Engineer: The target is an Sm domain-containing protein from Methanobacteriales: MKGSDKEFRVNKQFLKFKNKNVLLTLKNNEETRGKLISIDNYLNTVLQTEEGLQFIKGTKIAFIAME

The starting binder is an antibody Fv: VH: EVQLVESGAEVKKPGSSVKVSCKASGDSFSDYAFSWVRQAPGQGLEWMGGIFPGISFANYAQKFQGRVTITADESTSTAYMELSSLRSEDTAVYYCARLAPEDDTVISTSGAMEVWGQGTTVTVSS VL: QSALTQPASVSGSLGQSVTISCTGSSSDVERLQPVSWYQQHPGKAPNLMIYDTKRASGVSNRFSGSKSGNTASLTISGLQAEDEADYYCSSYVPARGLVFGGGTKLTVL

How does it sit?

Analyst: The structures, and every verdict on whether binding rises, falls or holds, come from computation rather than measurement. Numbering is sequential along each chain, with H: for heavy, L: for light and no prefix for the target.

In CDR-H2, H:Phe52, H:Ile55 and H:Phe57 cover a largely hydrophobic patch around Val46. In CDR-H3, H:Ile107 and H:Thr109 form backbone-to-backbone hydrogen bonds with Phe55 and Leu53 on a target strand. H:Asp31 makes a salt bridge with Lys57, and L:Tyr92 rests against Glu51 and Gly52.

Engineer: Is this binder improved by H:F52Y?

Analyst: It appears not; predicted binding worsens. The phenylalanine nestles against Val46, Leu53, Gln54 and Phe55. A hydroxyl may be unwelcome in that mostly nonpolar setting, but the tyrosine design cannot be placed reliably.

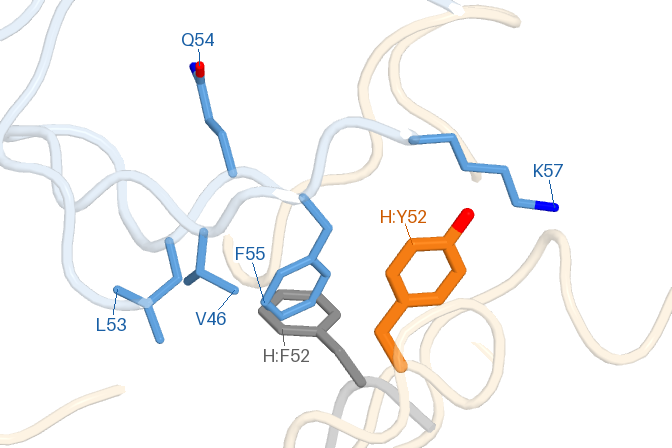
H:F52Y, with the old side chain gray, the new one orange, and target residues Val46, Leu53, Gln54, Phe55 and Lys57 blue. Dashes in these pictures mark polar contacts in a single prediction; some don't hold up in repeat predictions, and the text doesn't count them.

Engineer: Up, down, or flat: binding after H:S30L+L:Y92E?

Analyst: Down, by prediction. H:Ser30 in CDR-H1 only grazes Phe55, while L:Tyr92 in CDR-L3 lies against Glu51, which could repel a glutamate. The new binding geometry is uncertain, and neither substitution can be blamed alone.

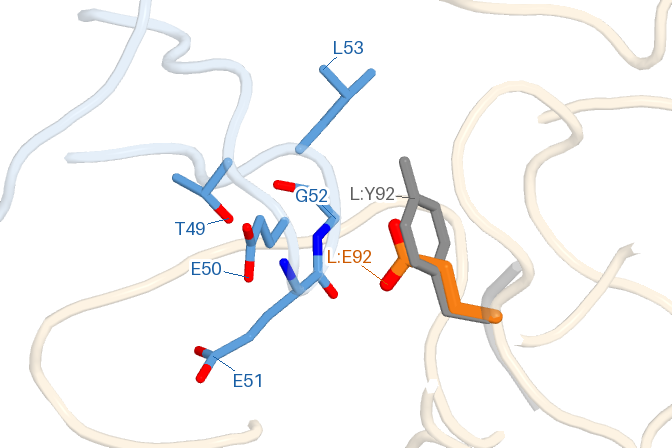
L:Y92E overlaid on the earlier pose, beside target residues Thr49 through Leu53.

Engineer: Does H:F52E represent an improvement in binding?

Analyst: No, a predicted regression, again without a dependable pose. Glutamate puts a charge where the ring meets Val46, Leu53 and Phe55. Together with tyrosine, it suggests this position dislikes added polarity.

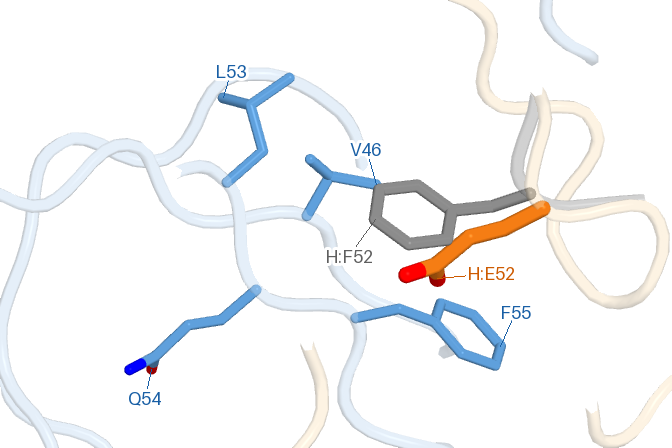
H:F52E overlaid on the earlier pose, with target Val46, Leu53, Gln54 and Phe55.

Engineer: Is the binder improved by H:S108R?

Analyst: It appears so in the predictions, and this becomes the working design. The CDR-H3 serine hardly reaches Glu51, Leu53 or Gln54. Arginine lies against Gln54, and its length and positive charge plausibly suit a site near the acidic loop.

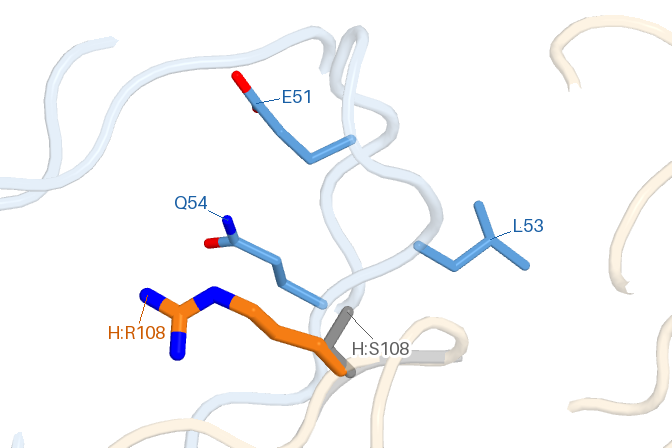
H:S108R with target Glu51, Leu53 and Gln54.

Engineer: Up, down, or flat after H:T105G?

Analyst: Predicted binding is sharply up, so the substitution is kept. Threonine presses against Leu26 and Lys60, whereas glycine only brushes Asn28, Phe55 and Lys60. Next door, H:Asp104 gains a backbone hydrogen bond to Asn28 and contact with Glu30, while H:Asp103 loses a like-charge encounter with Glu30. Glycine probably lets CDR-H3 settle more comfortably.

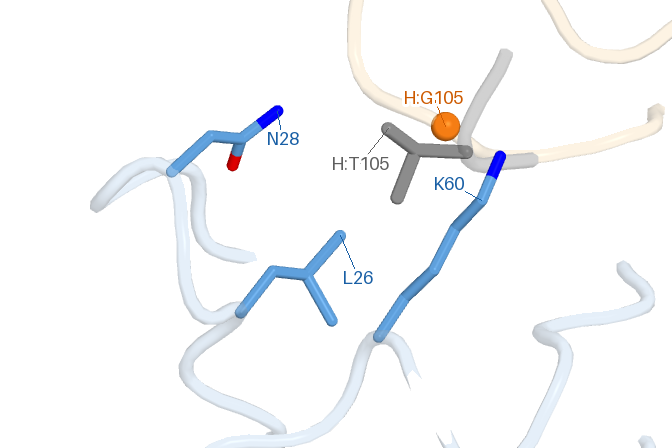
H:T105G with target Leu26, Asn28 and Lys60.

Engineer: Is the H:D104T design an improvement?

Analyst: No, a computed regression. Threonine retains both the backbone hydrogen bond to Asn28 and the Glu30 contact, so the contacts leave this unexplained.

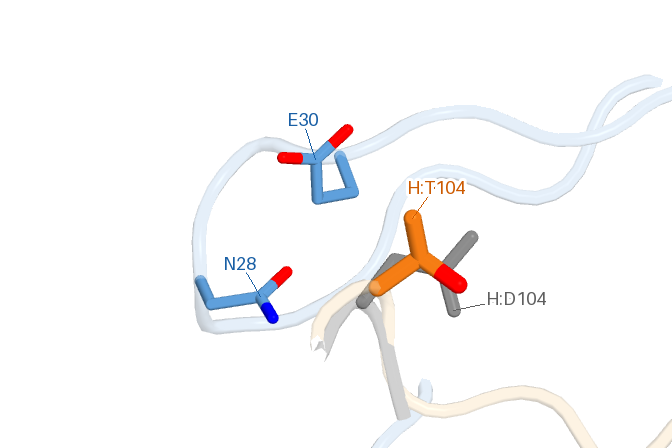
H:D104T with target Asn28 and Glu30.

Engineer: Is the binder improved by H:D104H?

Analyst: It appears not; modelled binding worsens greatly. Histidine still touches Glu30, but the bond to Asn28 disappears. That may contribute, though threonine shows that keeping the bond is not enough.

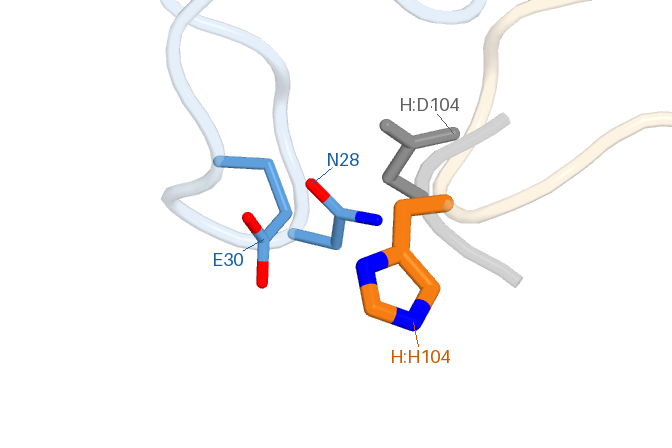
H:D104H with target Asn28 and Glu30.

Engineer: Up, down, or flat after H:G105L?

Analyst: Far down, in the prediction. Leucine makes fuller contact than glycine, against Leu26, Asn28 and Lys60. However, H:Asp104 loses its hold on Asn28 and Glu30, and H:Asp31 loses packing against Lys57. As with threonine here, a side chain seems to obstruct the better loop arrangement.

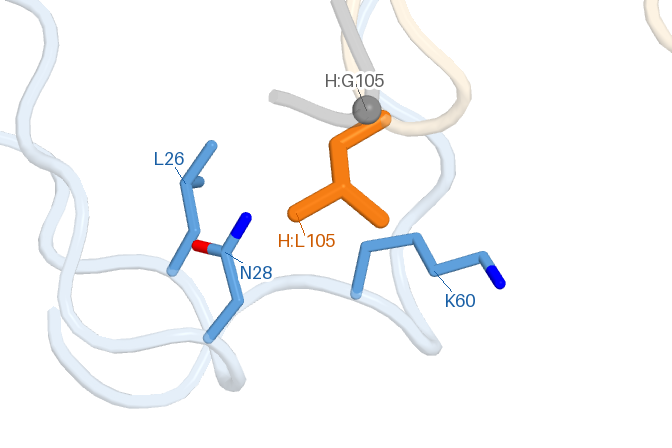
H:G105L with target Leu26, Asn28 and Lys60.

Engineer: Does H:P101R+H:T109M represent an improvement?

Analyst: No; expected binding is neither better nor worse, and the working design stands. H:Pro101 skims Lys60, and arginine finds no lasting partner. Methionine preserves the backbone pairing and packing with Leu53 but lacks threonine's side-chain hydrogen bond. H:Ser110 gains a bond to the Glu51 backbone, while H:Val106 leaves Ile56 and H:Arg108 leaves Gln54. Gains and losses may cancel.

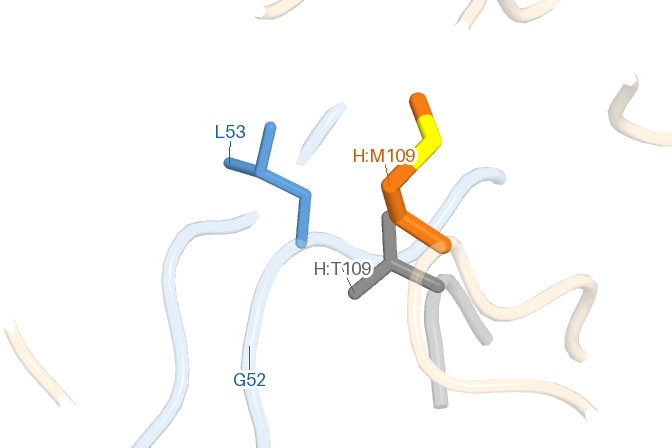
H:T109M with target Gly52 and Leu53.

Engineer: Is the binder improved by H:D104K?

Analyst: It appears not; predicted binding weakens. Lysine might seem a natural partner for Glu30, yet it gives up aspartate's contacts with Asn28 and Glu30 and forms no stable replacement. A bond from H:Ser110 to the Glu51 backbone appears, evidently without compensating.

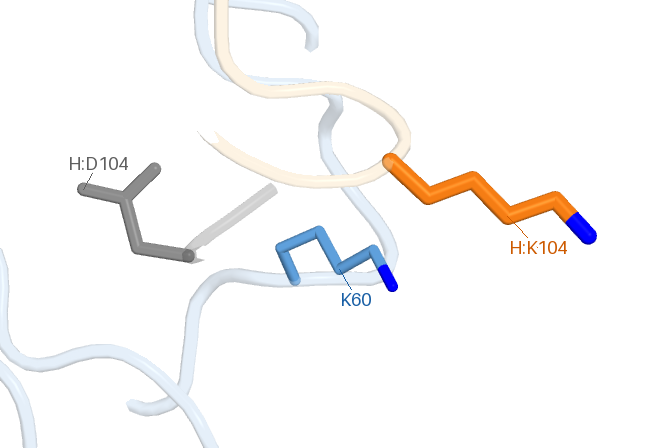
H:D104K with target Lys60, the old binder overlaid on the new pose.

Engineer: Up, down, or flat after H:V106I+H:T109M?

Analyst: Up, as modelled, and both join the working design. Isoleucine keeps valine's contacts with Gln54 and Ile56 and, one carbon larger, also reaches Thr32. Methionine retains only the backbone bond with Leu53. H:Ser110 bonds to the Glu51 backbone, and L:Tyr92 gains a hydrogen bond to Gln48 and contact with Glu50, although H:Arg108 leaves Gln54. Fuller packing at H:106 may help, but neither substitution is seen alone.

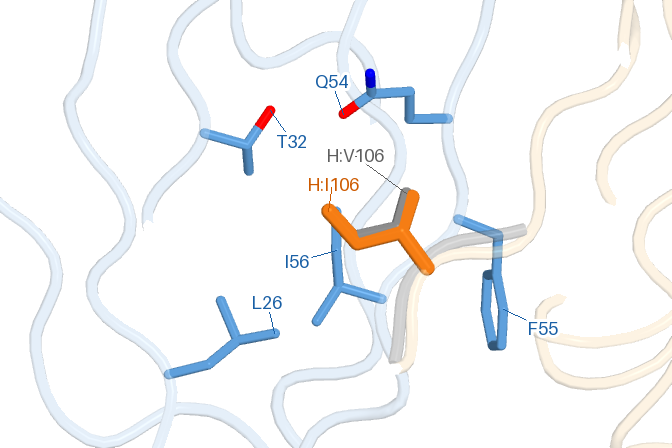
H:V106I with target Leu26, Thr32, Gln54, Phe55 and Ile56.

Engineer: Does H:D104F represent an improvement?

Analyst: No, a predicted regression. Phenylalanine removes aspartate's like-charge approach to Glu30 and spreads over Leu26, Lys27, Asn28 and Lys60. But the Asn28 hydrogen bond goes, and H:Ile106 trades Thr32 and Ile56 for Leu26, suggesting a shifted loop.

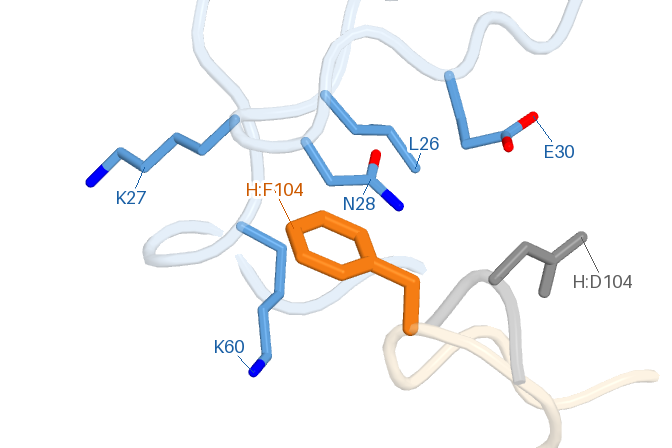
H:D104F with target Leu26, Lys27, Asn28, Glu30 and Lys60.

Engineer: Is the binder improved by H:G54L?

Analyst: It appears not; computed binding is about the same, so glycine stays. This CDR-H2 position exchanges a backbone hydrogen bond to Asn44 for leucine packing against Asn44, Phe55 and Lys57. H:Phe57 and H:Met109 also gain packing against Leu53. The trade seems roughly even.

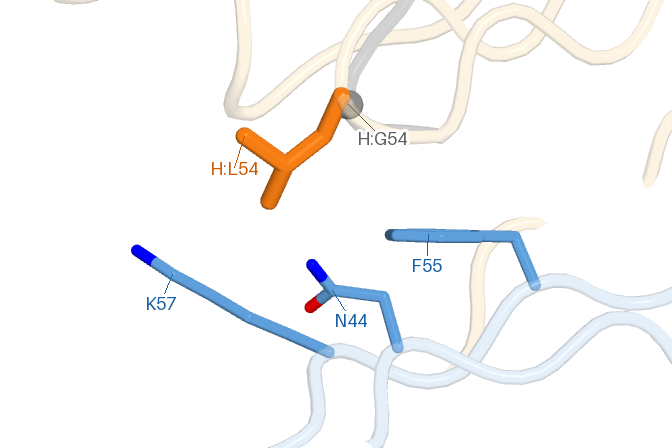
H:G54L with target Asn44, Phe55 and Lys57.

Engineer: Up, down, or flat after H:D104R+H:M109I?

Analyst: Steeply down, by prediction. Arginine forms a salt bridge with Glu30 but loses the Asn28 bond. Isoleucine keeps the backbone pairing with Leu53 and adds packing there. Meanwhile, H:Ile106 swaps Ile56 for Leu26, and L:Tyr92 loses Glu50. The blame cannot be divided, but matching Glu30's charge does not rescue this design.

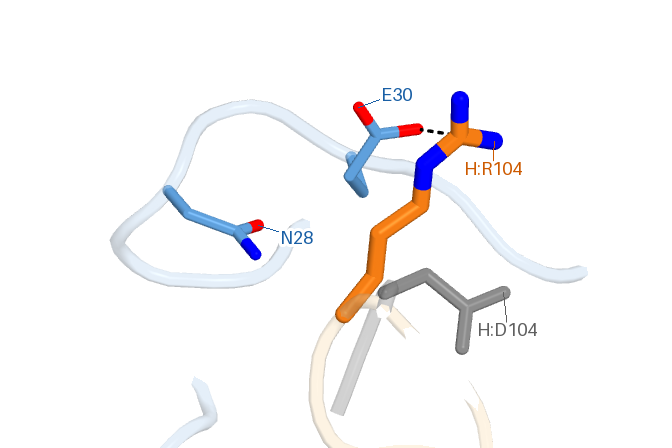
H:D104R with target Asn28 and Glu30.

Engineer: Is the H:F57I design an improvement?

Analyst: No; predicted binding holds level, and phenylalanine stays. Isoleucine keeps Ser38 and Val46 but no longer reaches Ile37. H:Arg108 and H:Met109 gain packing, while the hydrogen bonds from H:Gly54 to Asn44 and L:Tyr92 to Gln48 disappear. A smaller hydrophobic side chain seems adequate here.

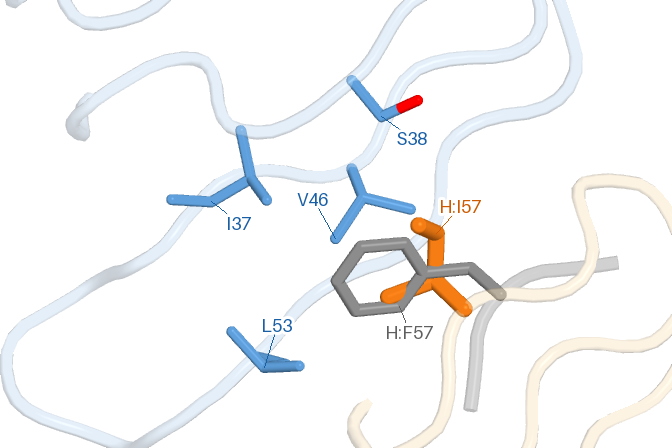
H:F57I with target Ile37, Ser38, Val46 and Leu53.

Engineer: Is the binder improved by L:Q33N?

Analyst: It appears not; expected binding is essentially unchanged, so glutamine stays. Both amides touch Glu51 from CDR-L1. Asparagine adds a hydrogen bond to the Glu50 backbone, perhaps worth little in competition with water.

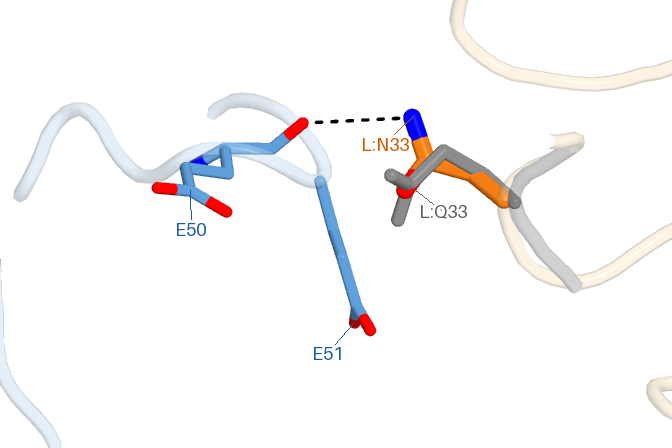
L:Q33N with target Glu50 and Glu51.

Engineer: Which design ranks highest overall?

Analyst: The one carrying H:T105G+H:V106I+H:S108R+H:T109M, predicted to bind far better than the start, with a confidently modelled interface: VH: EVQLVESGAEVKKPGSSVKVSCKASGDSFSDYAFSWVRQAPGQGLEWMGGIFPGISFANYAQKFQGRVTITADESTSTAYMELSSLRSEDTAVYYCARLAPEDDGIIRMSGAMEVWGQGTTVTVSS VL: QSALTQPASVSGSLGQSVTISCTGSSSDVERLQPVSWYQQHPGKAPNLMIYDTKRASGVSNRFSGSKSGNTASLTISGLQAEDEADYYCSSYVPARGLVFGGGTKLTVL

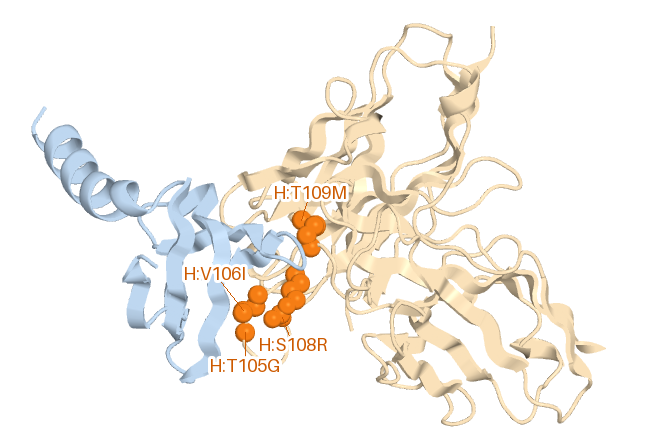
The final complex, with the target pale blue, the binder pale orange and side chains that differ from the start as orange spheres.

Engineer: What does this target want from a binder?

Analyst: The predictions favor hydrophobic cover around Val46 and Phe55, from H:Phe52, H:Ile55 and either phenylalanine or isoleucine at H:57. They also favor a CDR-H3 whose backbone pairs with Phe55 and Leu53 through H:107 and H:109, with aspartate at H:104, glycine at H:105 and a branched hydrophobic side chain at H:106.

Around that core, the best design has salt bridges from H:Asp31 to Lys57, H:Arg108 to Glu51 and L:Arg31 to Glu50, while L:Tyr92 covers the acidic loop and bonds to Gln48.

The predictions discourage added polarity at H:52, bulk at H:105 and replacing H:Asp104, despite its closeness to Glu30. Extra contacts seem to count for little when they disturb the fit of CDR-H3.